Antibody Fv replacements against a Bacteroidales winged helix-turn-helix protein

The target is a winged helix-turn-helix domain-containing protein from Bacteroidales.

Target sequence: MLKNDIGINAGVIWQILSEQEQLSLREIGELTNYKDVMIFYALGWLAREHKIKFLIREDITYVELVNSFNERYY

Starting Fv: VH: EVQLVQSGAEVKKPGASVKVSCKASGYTFTSYYLHWVRQAPGQGLEWIGGIVPRYNHAFYRRKFQGRVTMTADTSTSTVYMELSSLRSEDTAVYYCARLVSRRSKGAYWGQGTLVTVSS VL: DVQVTQSPSSLSASVGDRVTITCRSSESLVAPSGKNRLSWYLHKPGKAPQLLIYEASNRASGVPDRFSGSGSGTDFTLTISSLQPEDFATYYCQQGYRYPYTFGQGTKVEIK

This is the structural model for those sequences.
């Protein structure tokens, strides 16, 4: 039950990121209306799949698409 | 060719709800967001919200949060927008649109649906 | 929210005139990919908005080459090199950088 929800939530976040390229954690919360714990579970899922990266600017955490071009470079 | 065809004009009383449909054709429905944008008489264009059809997941401009619901039916390639607790200032032409985005280098708009809210 | 502001609010022009409309954003519209998320629309009463320019400078399919866009970051310009009778309309810039998406207040181009 919870694991399936995490996978679905990861899909939603991924789709939103594929349009915006980069979002802060706050923006993800506003666009999804997910509870914080569910956001972090979903982001962990995406990070394990190598689909996102984290950036910190001015003490704000951003989530950005992993550039598949960079991955294919290898 | 990409087409977005909307339901017809509606006249409503204050406090009622309206549900406008938008049927998409000519592209893979689940691959692109659809958005709703309105224009009240004498006003500019105002974005209301968007929907991710694959997951039936919508997001709204804050001023509409709690009054608007967007849903997608992938079996009919149709998106719906329902606006409740209508007020006279909700009188507008409502458009569904596939807007420019990372995936889309074009924009495609429905023909618009006039919603009139009057006593 | 990201605000975009157009100038002028209206203008009068004759067929054949060069028309310039500006759009200023409250923050940079440059995505991580380097793309400027700024579009220009033409809108006539009773019709749906028509995309003219996407990503600040690319003409949309079927748009005549008299329409051009320029600018980057916060300052953008739409130019109509030689105004035609069908170009009398209201023009909007729209930022697609962050939700909520926002439109400029519009520039009405009227026949002199």
């Amino acid at each position: 039950m919870l694991k399936n929800d995490i996978g679905i939530n990861a899909g939603v976040i991924w789709q939103i990121l594929s349009e915006q390229e980069q979002l802060s954690l706050r923006e993800i919360g506003e666009l999804t209306n997910y509870k914080d714990v569910m956001i972090f579970y979903a982001l962990g899922w995406l990070a394990r799949e190598h689909k996102i990266k984290f950036l910190i600017r001015e003490d704000i955490t951003y989530v950005e698409l992993v550039n598949s071009f960079n991955e294919r470079y290898y | 060719e990409v087409q977005l065809v909307q339901s017809g004009a509606e006249v409503k009383k204050p406090g009622a709800s309206v549900k406008v449909s938008c049927k998409a054709s000519g592209y893979t429905f689940t691959s692109y967001y659809l958005h709703w944008v309105r224009q009240a008489p004498g006003q500019g264009l105002e974005w209301i919200g968007g929907i991710v059809p694959r997951y039936n997941h919508a997001f709204y401009r804050r001023k509409f949060q709690g009054r608007v619901t967007m849903t997608a039916d992938t079996s009919t390639s149709t998106v719906y927008m329902e606006l409740s607790s209508l007020r006279s200032e909700d009188t507008a032409v409502y458009y569904c649109a596939r807007l420019v985005s990372r995936r889309s280098k074009g924009a495609y708009w429905g023909q618009g649906t006039l919603v009139t809210v009057s006593s | 929210d990201v605000q975009v502001t157009q100038s002028p609010s209206s203008l009068s022009a004759s067929v054949g005139d060069r028309v310039t409309i500006t759009c200023r954003s409250s923050e940079s519209l440059v995505a991580p990919s380097g793309k400027n998320r700024l579009s220009w629309y033409l809108h006539k009463p009773g019709k749906a908005p028509q995309l003219l320019i996407y990503e600040a400078s690319n003409r949309a399919s079927g748009v005549p080459d008299r329409f051009s866009g320029s600018g980057s970051g916060t300052d953008f310009t739409l130019t109509i090199s030689s105004l035609q009778p069908e170009d009398f309309a209201t023009y909007y810039c729209q930022q697609g950088y962050r939700y909520p998406y926002t439109f400029g207040q519009g520039t009405k181009v009227e026949i002199k």

All structures and outcomes here are computed predictions, and none has been tested experimentally.

The first step makes four replacements, H:Tyr55→Ser, H:Ser101→Thr, L:Gly96→Asp and L:Tyr97→Leu (H: and L: mark the heavy and light chains, target residues have no prefix, and each chain is numbered sequentially). In CDR-H2, H:Tyr55 lies against the helical Gly11, Val12 and Gln15, while H:Ser101 in CDR-H3 hydrogen-bonds to Glu19. In CDR-L3, L:Gly96 grazes Gln20 and the L:Tyr97 backbone bonds to it. The variant ranks far worse than the parent sequence. No reliable complex emerges, so contacts cannot identify the cause.

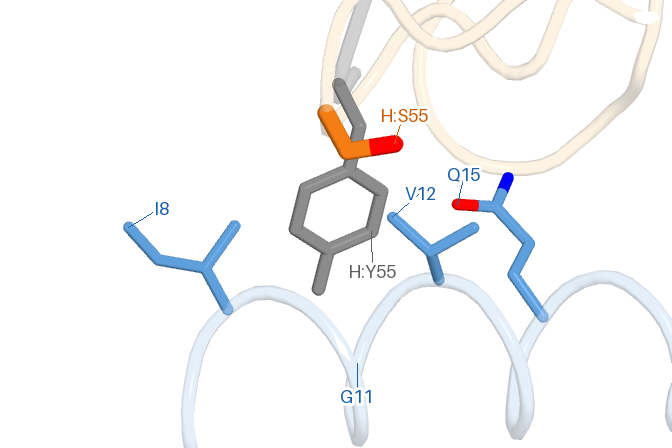
H:Tyr55→Ser beside Ile8, Gly11, Val12 and Gln15, with the old side chain gray, the new one orange and target residues blue. In every panel, a dashed line is a polar contact in that particular model; the text follows the consensus of the predictions, so the two can differ.

The next step combines H:Tyr55→His, H:His57→Tyr, H:Ser101→Arg and L:Tyr99→Phe. H:His57 of CDR-H2 touches Val12 and Thr32 and hydrogen-bonds to the Leu31 backbone, and L:Tyr99 of CDR-L3 rests on Gln20 and Leu31. The predicted effect is strongly negative. Again the Fv cannot be placed with confidence, and the four effects are inseparable.

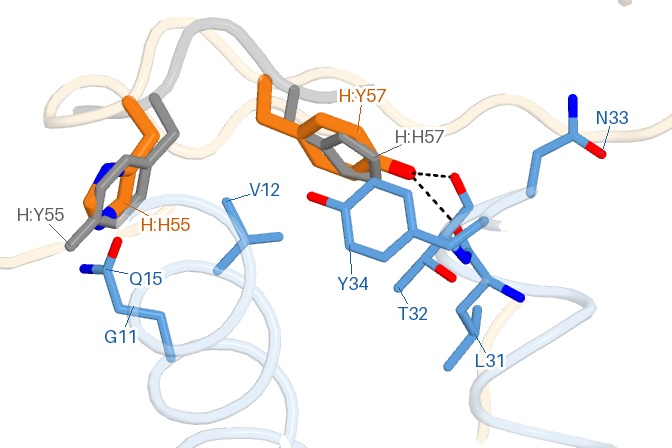
H:His57→Tyr and H:Tyr55→His near Val12, Gln15, Leu31 and Thr32.

Step three pairs H:Ser31→Lys, at a CDR-H1 residue that skims Gln15, with H:Tyr55→Pro. The pair is predicted to be neutral and is not kept. Proline still covers Val12 and Gln15 and lysine reaches the Tyr74 backbone, but H:Tyr33 loses its hydrogen bonds to the helix. Gains and losses may cancel, and position 55 apparently can do without an aromatic ring.

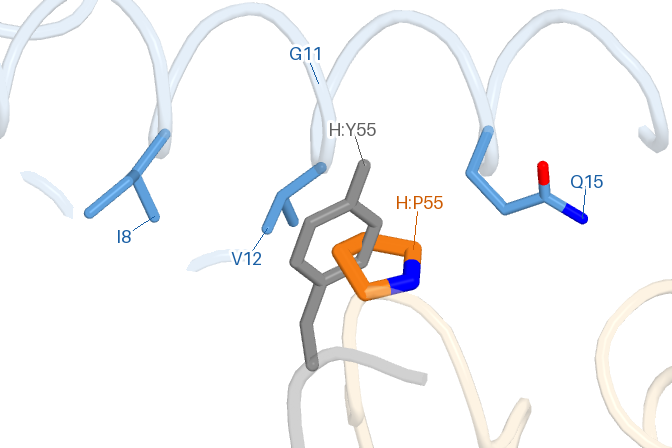
H:Tyr55→Pro against Ile8, Gly11, Val12 and Gln15.

H:His57→Phe comes next, with H:Arg102→His. This CDR-H3 arginine bonds to the Ser18 backbone and stretches across Glu19, Glu21 and Leu65. Predicted affinity decreases. Phenylalanine adds contact with Tyr34 but has no side-chain donor for the Leu31 backbone, and the shorter histidine at 102 bonds to Glu19 and Glu21 while giving up Ser18 and Leu65. Either loss could be responsible.

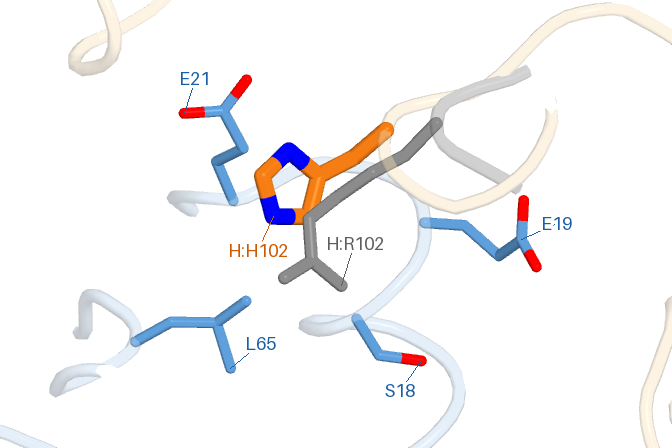
H:Arg102→His with Ser18, Glu19, Glu21 and Leu65.

The fifth step tries H:His57→Leu and L:Ser33→His, the latter at a CDR-L1 serine that holds Glu21 through both backbone and side chain. It ranks worse. The new histidine keeps only a side-chain bond to Glu21, and leucine touches Leu31 and Thr32 without hydrogen bonding. H:Tyr33 also loses its bonds to the helix, so the new packing seems a poor exchange for these polar contacts.

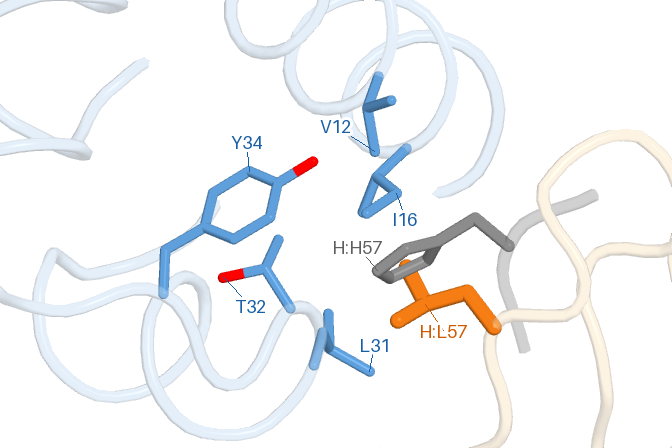
H:His57→Leu among Val12, Ile16, Leu31, Thr32 and Tyr34.

Step six brings H:Arg103→Asp, L:Arg37→Tyr, L:Tyr97→Phe and L:Tyr99→Arg. H:Arg103 only brushes Gln15, Ser18 and Glu19, whereas L:Arg37 in CDR-L1 forms a salt bridge with Glu21. The set is predicted to be deleterious. Although L:Arg99 pairs with Glu19, the Glu21 bridge becomes a hydrogen bond, and the bonds from H:Ser101 to Glu19 and L:Tyr101 to Gln20 disappear. Reducing net positive charge beside two glutamates may contribute.

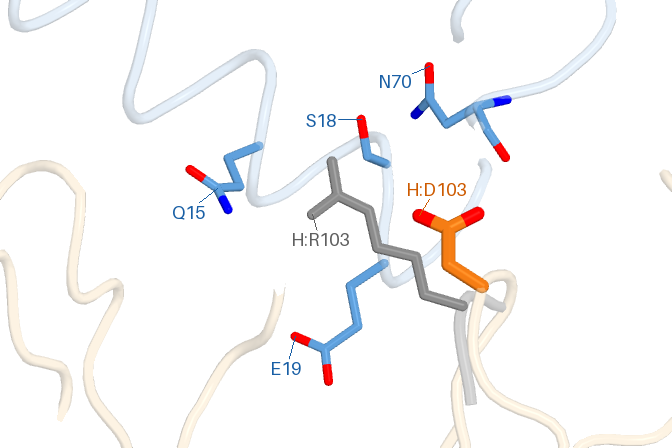
H:Arg103→Asp near Gln15, Ser18, Glu19 and Asn70.

Step seven changes CDR-L1 with L:Ala31→Arg and L:Ser33→Asn. The alanine scarcely reaches Glu21, the serine's partner. Predicted affinity increases, and this variant becomes the parent sequence. Arginine forms salt bridges with Glu19 and Glu21 and bonds to the Glu19 backbone, while asparagine preserves both of serine's bonds and adds packing. A long cationic donor plausibly suits this acidic helix end, though either replacement may supply the gain.

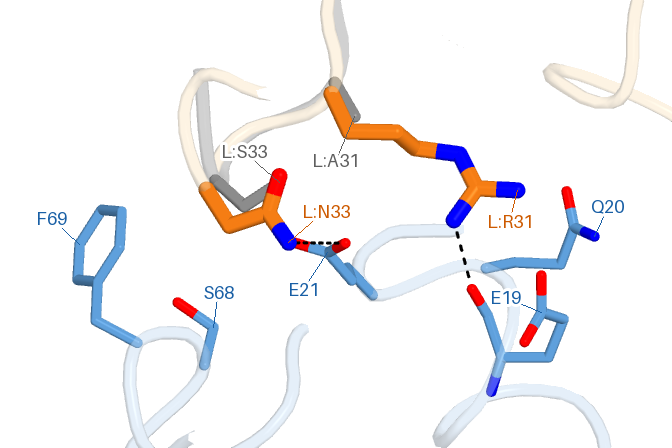
L:Ala31→Arg and L:Ser33→Asn beside Glu19, Gln20 and Glu21.

Next are H:Tyr33→Ile and H:Tyr55→Pro. H:Tyr33, in CDR-H1, leans on Gln15 and bonds to the backbones of Gln15 and Ile16, and H:Tyr55 now covers Gly11 and Val12. The predicted effect is positive, and both are carried forward. Isoleucine settles against Ile16 and Glu19, proline meets Ile8 and Val12, and H:Phe59 gains contact with Ile16. Compact nonpolar side chains seem to fit this helix face, but proline was part of a neutral pair earlier and cannot be credited alone.

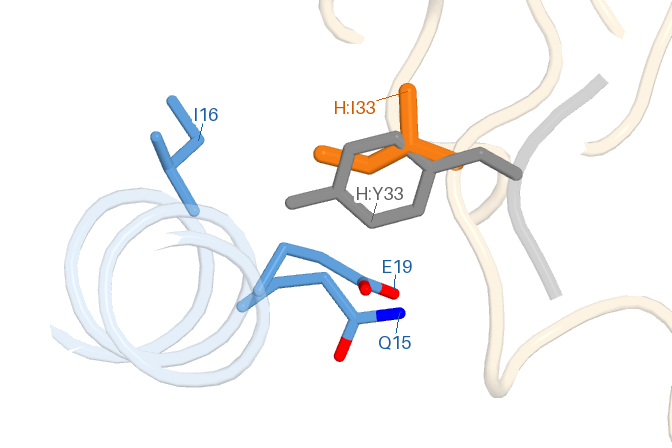
H:Tyr33→Ile with Gln15, Ile16 and Glu19.

The ninth step makes H:Ser31→Tyr, L:Pro32→Met, L:Gly96→Asp and L:Arg98→Leu. In the parent sequence the H:Ser31 backbone bonds to Gln15, L:Pro32 of CDR-L1 sits on Glu21, Gln22 and Glu64, and L:Arg98 of CDR-L3 forms a salt bridge with Glu27. This combination ranks far worse. Methionine lies instead on Leu55, Arg57 and Tyr62, leucine cannot keep the bridge, and the tyrosine and aspartate hardly engage the target. Losing a cation and adding an anion near an acidic surface is a likely part of the cost.

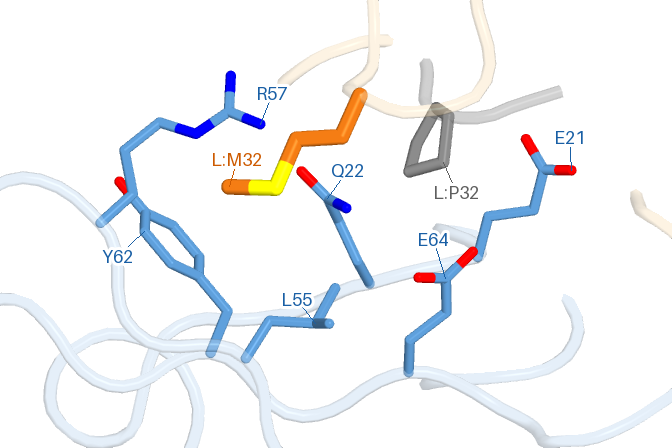
L:Pro32→Met amid Glu21, Gln22, Leu55, Arg57, Tyr62 and Glu64.

Step ten combines H:His57→Ile, H:Arg103→Lys, L:Gly96→His and L:Arg98→His, with H:Arg103 now resting on Ser18. Predicted affinity decreases sharply. Lysine keeps that contact, but isoleucine retains only Val12, and both histidines make just glancing contacts. The missing Leu31 hydrogen bond and Glu27 salt bridge could explain the drop, and L:Gly96 may also tolerate a side chain poorly.

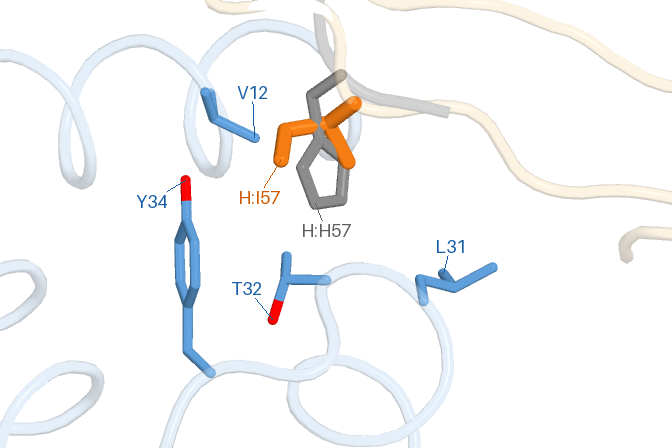
H:His57→Ile near Val12, Leu31, Thr32 and Tyr34.

In CDR-H3, H:Ser101→Lys and H:Arg103→Thr then replace residues that contact Glu19 and Ser18, respectively. The ranking is essentially unchanged, so the parent sequence stays. Lysine lies along Glu19 without a salt bridge, and threonine has no lasting contact. H:His35 and L:Tyr99 take up hydrogen bonding to Glu19, perhaps offsetting the bonds lost at heavy-chain positions 101 and 102.

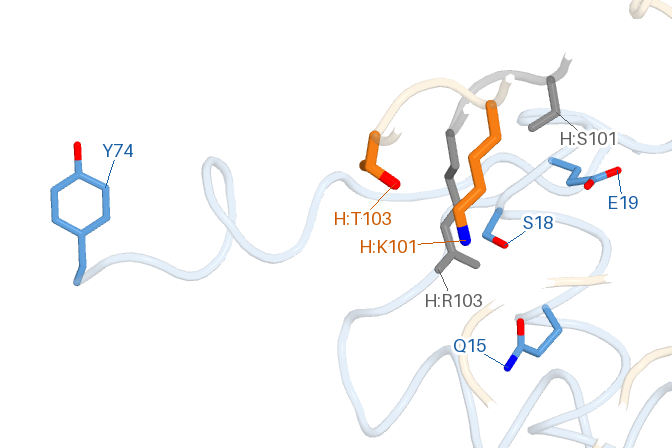
H:Ser101→Lys and H:Arg103→Thr with Gln15, Ser18, Glu19 and Tyr74.

The twelfth step is H:Ile33→Ala with H:Phe59→Leu. Both old residues touch Ile16, with the isoleucine also on Glu19 and the CDR-H2 phenylalanine on Leu31. The pair is predicted to be strongly deleterious, and the binding mode becomes uncertain. Shrinking both side chains probably removes too much of the hydrophobic cover around Ile16.

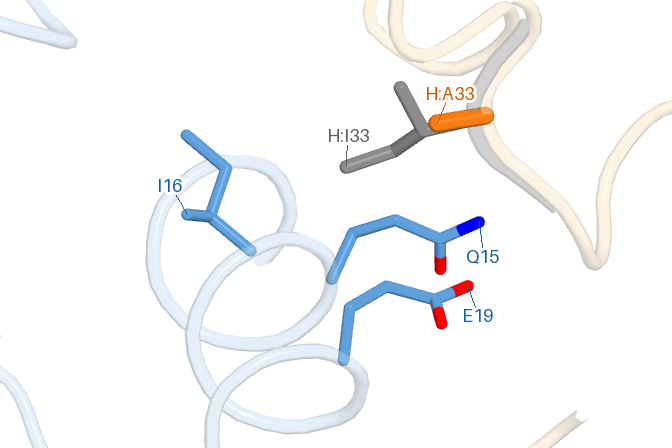
H:Ile33→Ala near Gln15, Ile16 and Glu19, with the variant superposed on the pose of the parent sequence.

Step thirteen introduces H:Ser31→Lys, H:Val52→Ile, L:Arg31→Asn and L:Tyr101→Leu. H:Val52 in CDR-H2 touches Gln15 and Ile16. L:Arg31 now bonds to the Gln20 side chain and the Gln20 and Gln22 backbones, and L:Tyr101 in CDR-L3 also bonds to Gln20. The predicted effect is neutral, and nothing is kept. Leucine lets go of the target and asparagine holds only the Gln20 backbone, but isoleucine's added reach to Val12 and a new L:Gly96 backbone bond to Gln20 may compensate.

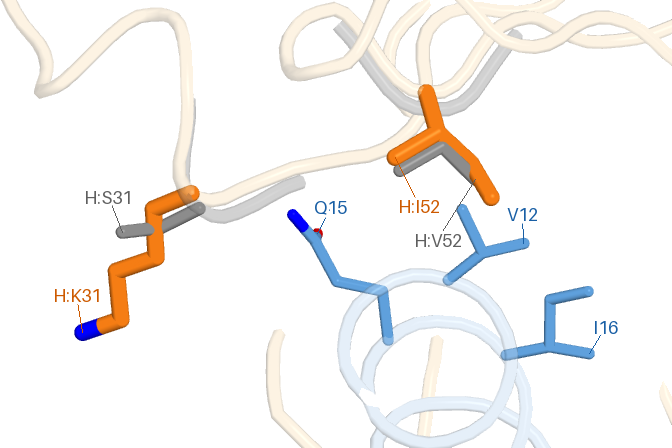
H:Val52→Ile and H:Ser31→Lys beside Val12, Gln15 and Ile16.

H:Phe59→Arg, H:Arg103→Val, L:Arg37→Tyr and L:Arg98→Gln follow. L:Arg37 by now only skims Glu19 and Glu21, while the other three contact Ile16, Leu31, Ser18 and Glu27 between them. The variant ranks worse, and the Fv shifts on the target. H:Arg59 bonds to the Glu30 and Leu31 backbones and L:Tyr37 to that of Gln20. These bonds apparently do not repay the lost Ile16 packing and Glu27 salt bridge.

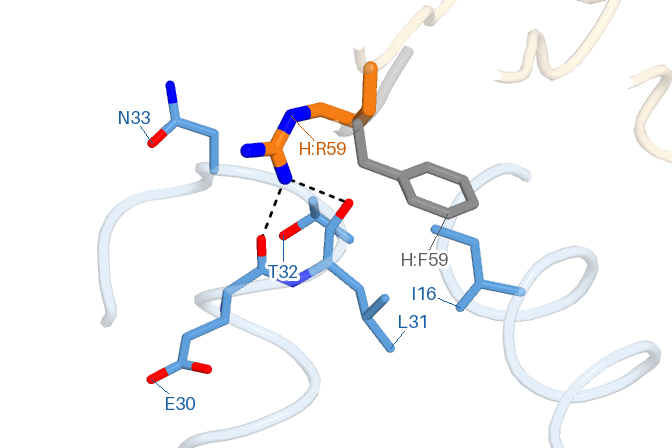
H:Phe59→Arg with Ile16, Glu30, Leu31 and Thr32.

Step fifteen replaces two neighbors of Gln20, through L:Arg31→Thr and L:Tyr99→Val. There is a large decrease in predicted affinity. Threonine makes none of arginine's hydrogen bonds, and valine keeps Leu31 but leaves Gln20. Withdrawing both side chains from Gln20 at once is a plausible cause.

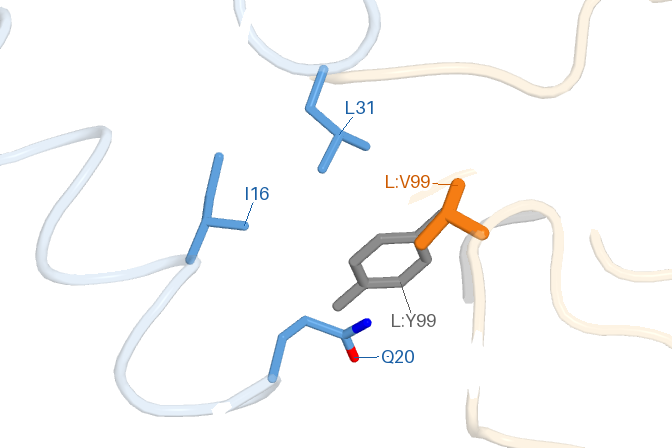
L:Tyr99→Val near Ile16, Gln20 and Leu31.

The following step joins L:Arg31→Thr to L:Pro32→Arg, where the proline lies on Glu21, Gln22 and Glu64. The predicted effect is negative. The new arginine forms a salt bridge with Glu64 but comes close to the like charge of Lys53, and threonine merely rests on Glu21. Repulsion and the missing bonds to Gln20 and Gln22 may outweigh the bridge.

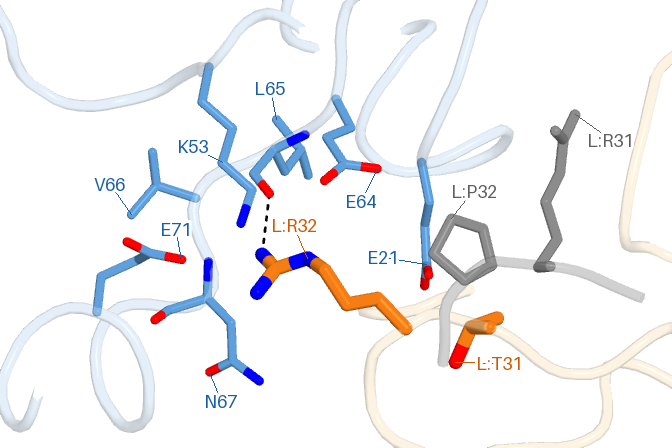
L:Pro32→Arg and L:Arg31→Thr with Glu21, Lys53 and Glu64.

Step seventeen makes H:Tyr32→Phe, L:Arg31→Asn, L:Tyr99→Val and L:Tyr101→Asp. H:Tyr32 in CDR-H1 grazes Gln15 and Glu19, and all three light-chain residues contact Gln20. It ranks worse than the parent sequence. Phenylalanine remains peripheral and valine this time touches both Gln20 and Leu31, but asparagine turns to Glu21 and aspartate finds no steady partner. Fewer bonds to Gln20 and an added negative charge may both count.

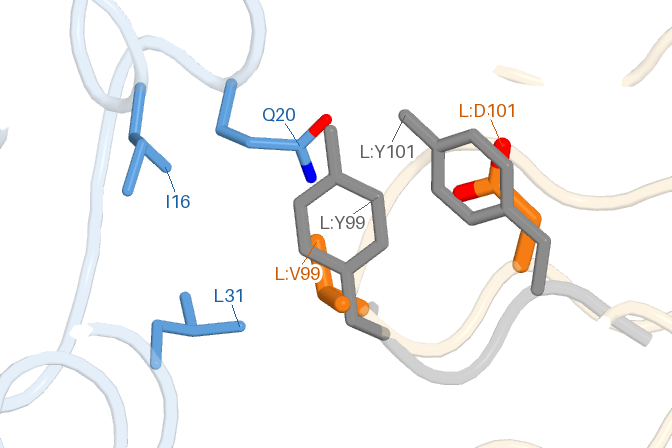
L:Tyr99→Val and L:Tyr101→Asp beside Ile16, Gln20 and Leu31.

Step eighteen combines H:Ser31→Lys, H:Arg54→Val, H:Asn56→Glu and L:Tyr101→Phe. The serine backbone bonds to Gln15 and the tyrosine to Gln20, while the two CDR-H2 residues have no persistent target contact. The set is predicted to be beneficial, and all four are kept. Phenylalanine lies against Gln20, lysine and valine only brush the target, and glutamate stays clear. H:Pro55 gains Gly11 as H:Thr30 loses a bond to Gln15. These small changes do not clearly explain the gain.

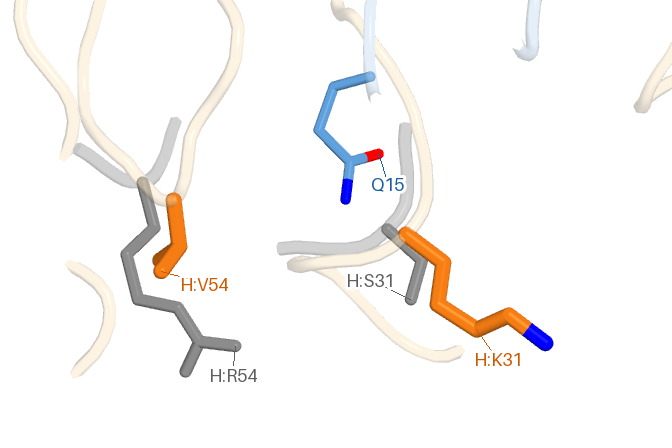
H:Ser31→Lys and H:Arg54→Val near Gln15.

This variant, carrying the replacements of steps seven, eight and eighteen, is the best of the run. It ranks far better than the start and has a confidently predicted interface.

Final Fv: VH: EVQLVQSGAEVKKPGASVKVSCKASGYTFTKYILHWVRQAPGQGLEWIGGIVPVPEHAFYRRKFQGRVTMTADTSTSTVYMELSSLRSEDTAVYYCARLVSRRSKGAYWGQGTLVTVSS VL: DVQVTQSPSSLSASVGDRVTITCRSSESLVRPNGKNRLSWYLHKPGKAPQLLIYEASNRASGVPDRFSGSGSGTDFTLTISSLQPEDFATYYCQQGYRYPFTFGQGTKVEIK

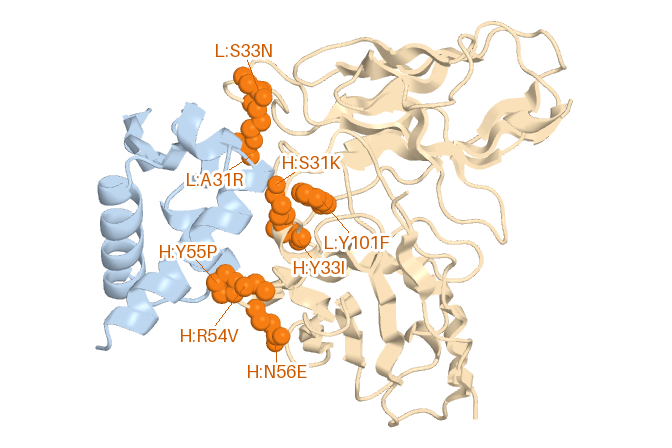
The whole final complex, with the target pale blue, the binder pale orange and side chains that differ from the start as orange spheres.

Since no replacement is tested alone, the target's preferences are inferred from combinations. On the hydrophobic surface formed by Ile8, Val12, Ile16 and Leu31, the predictions favor compact nonpolar residues such as H:Ile33, H:Val52 and H:Pro55, together with the ring of H:Phe59. Beside them they favor H:His57, which both packs and hydrogen-bonds to the Leu31 backbone. Every variant that replaces it ranks worse.

Along the polar stretch from Ser18 to Gln22, the predictions favor hydrogen-bond donors, notably H:Arg102, L:Arg31 and L:Asn33, although asparagine at light-chain position 31 is tolerated in one setting. They also favor L:Pro32 against the target's strands, the aromatic L:Tyr99 and L:Phe101 around Gln20, and L:Arg98 opposite Glu27. H:Ser101 and H:Arg103 appear more forgiving. The modelled results argue against shrinking both H:Ile33 and H:Phe59, stripping several contacts from Gln20 at once, giving L:Gly96 a side chain, or putting acidic residues into CDR-L3.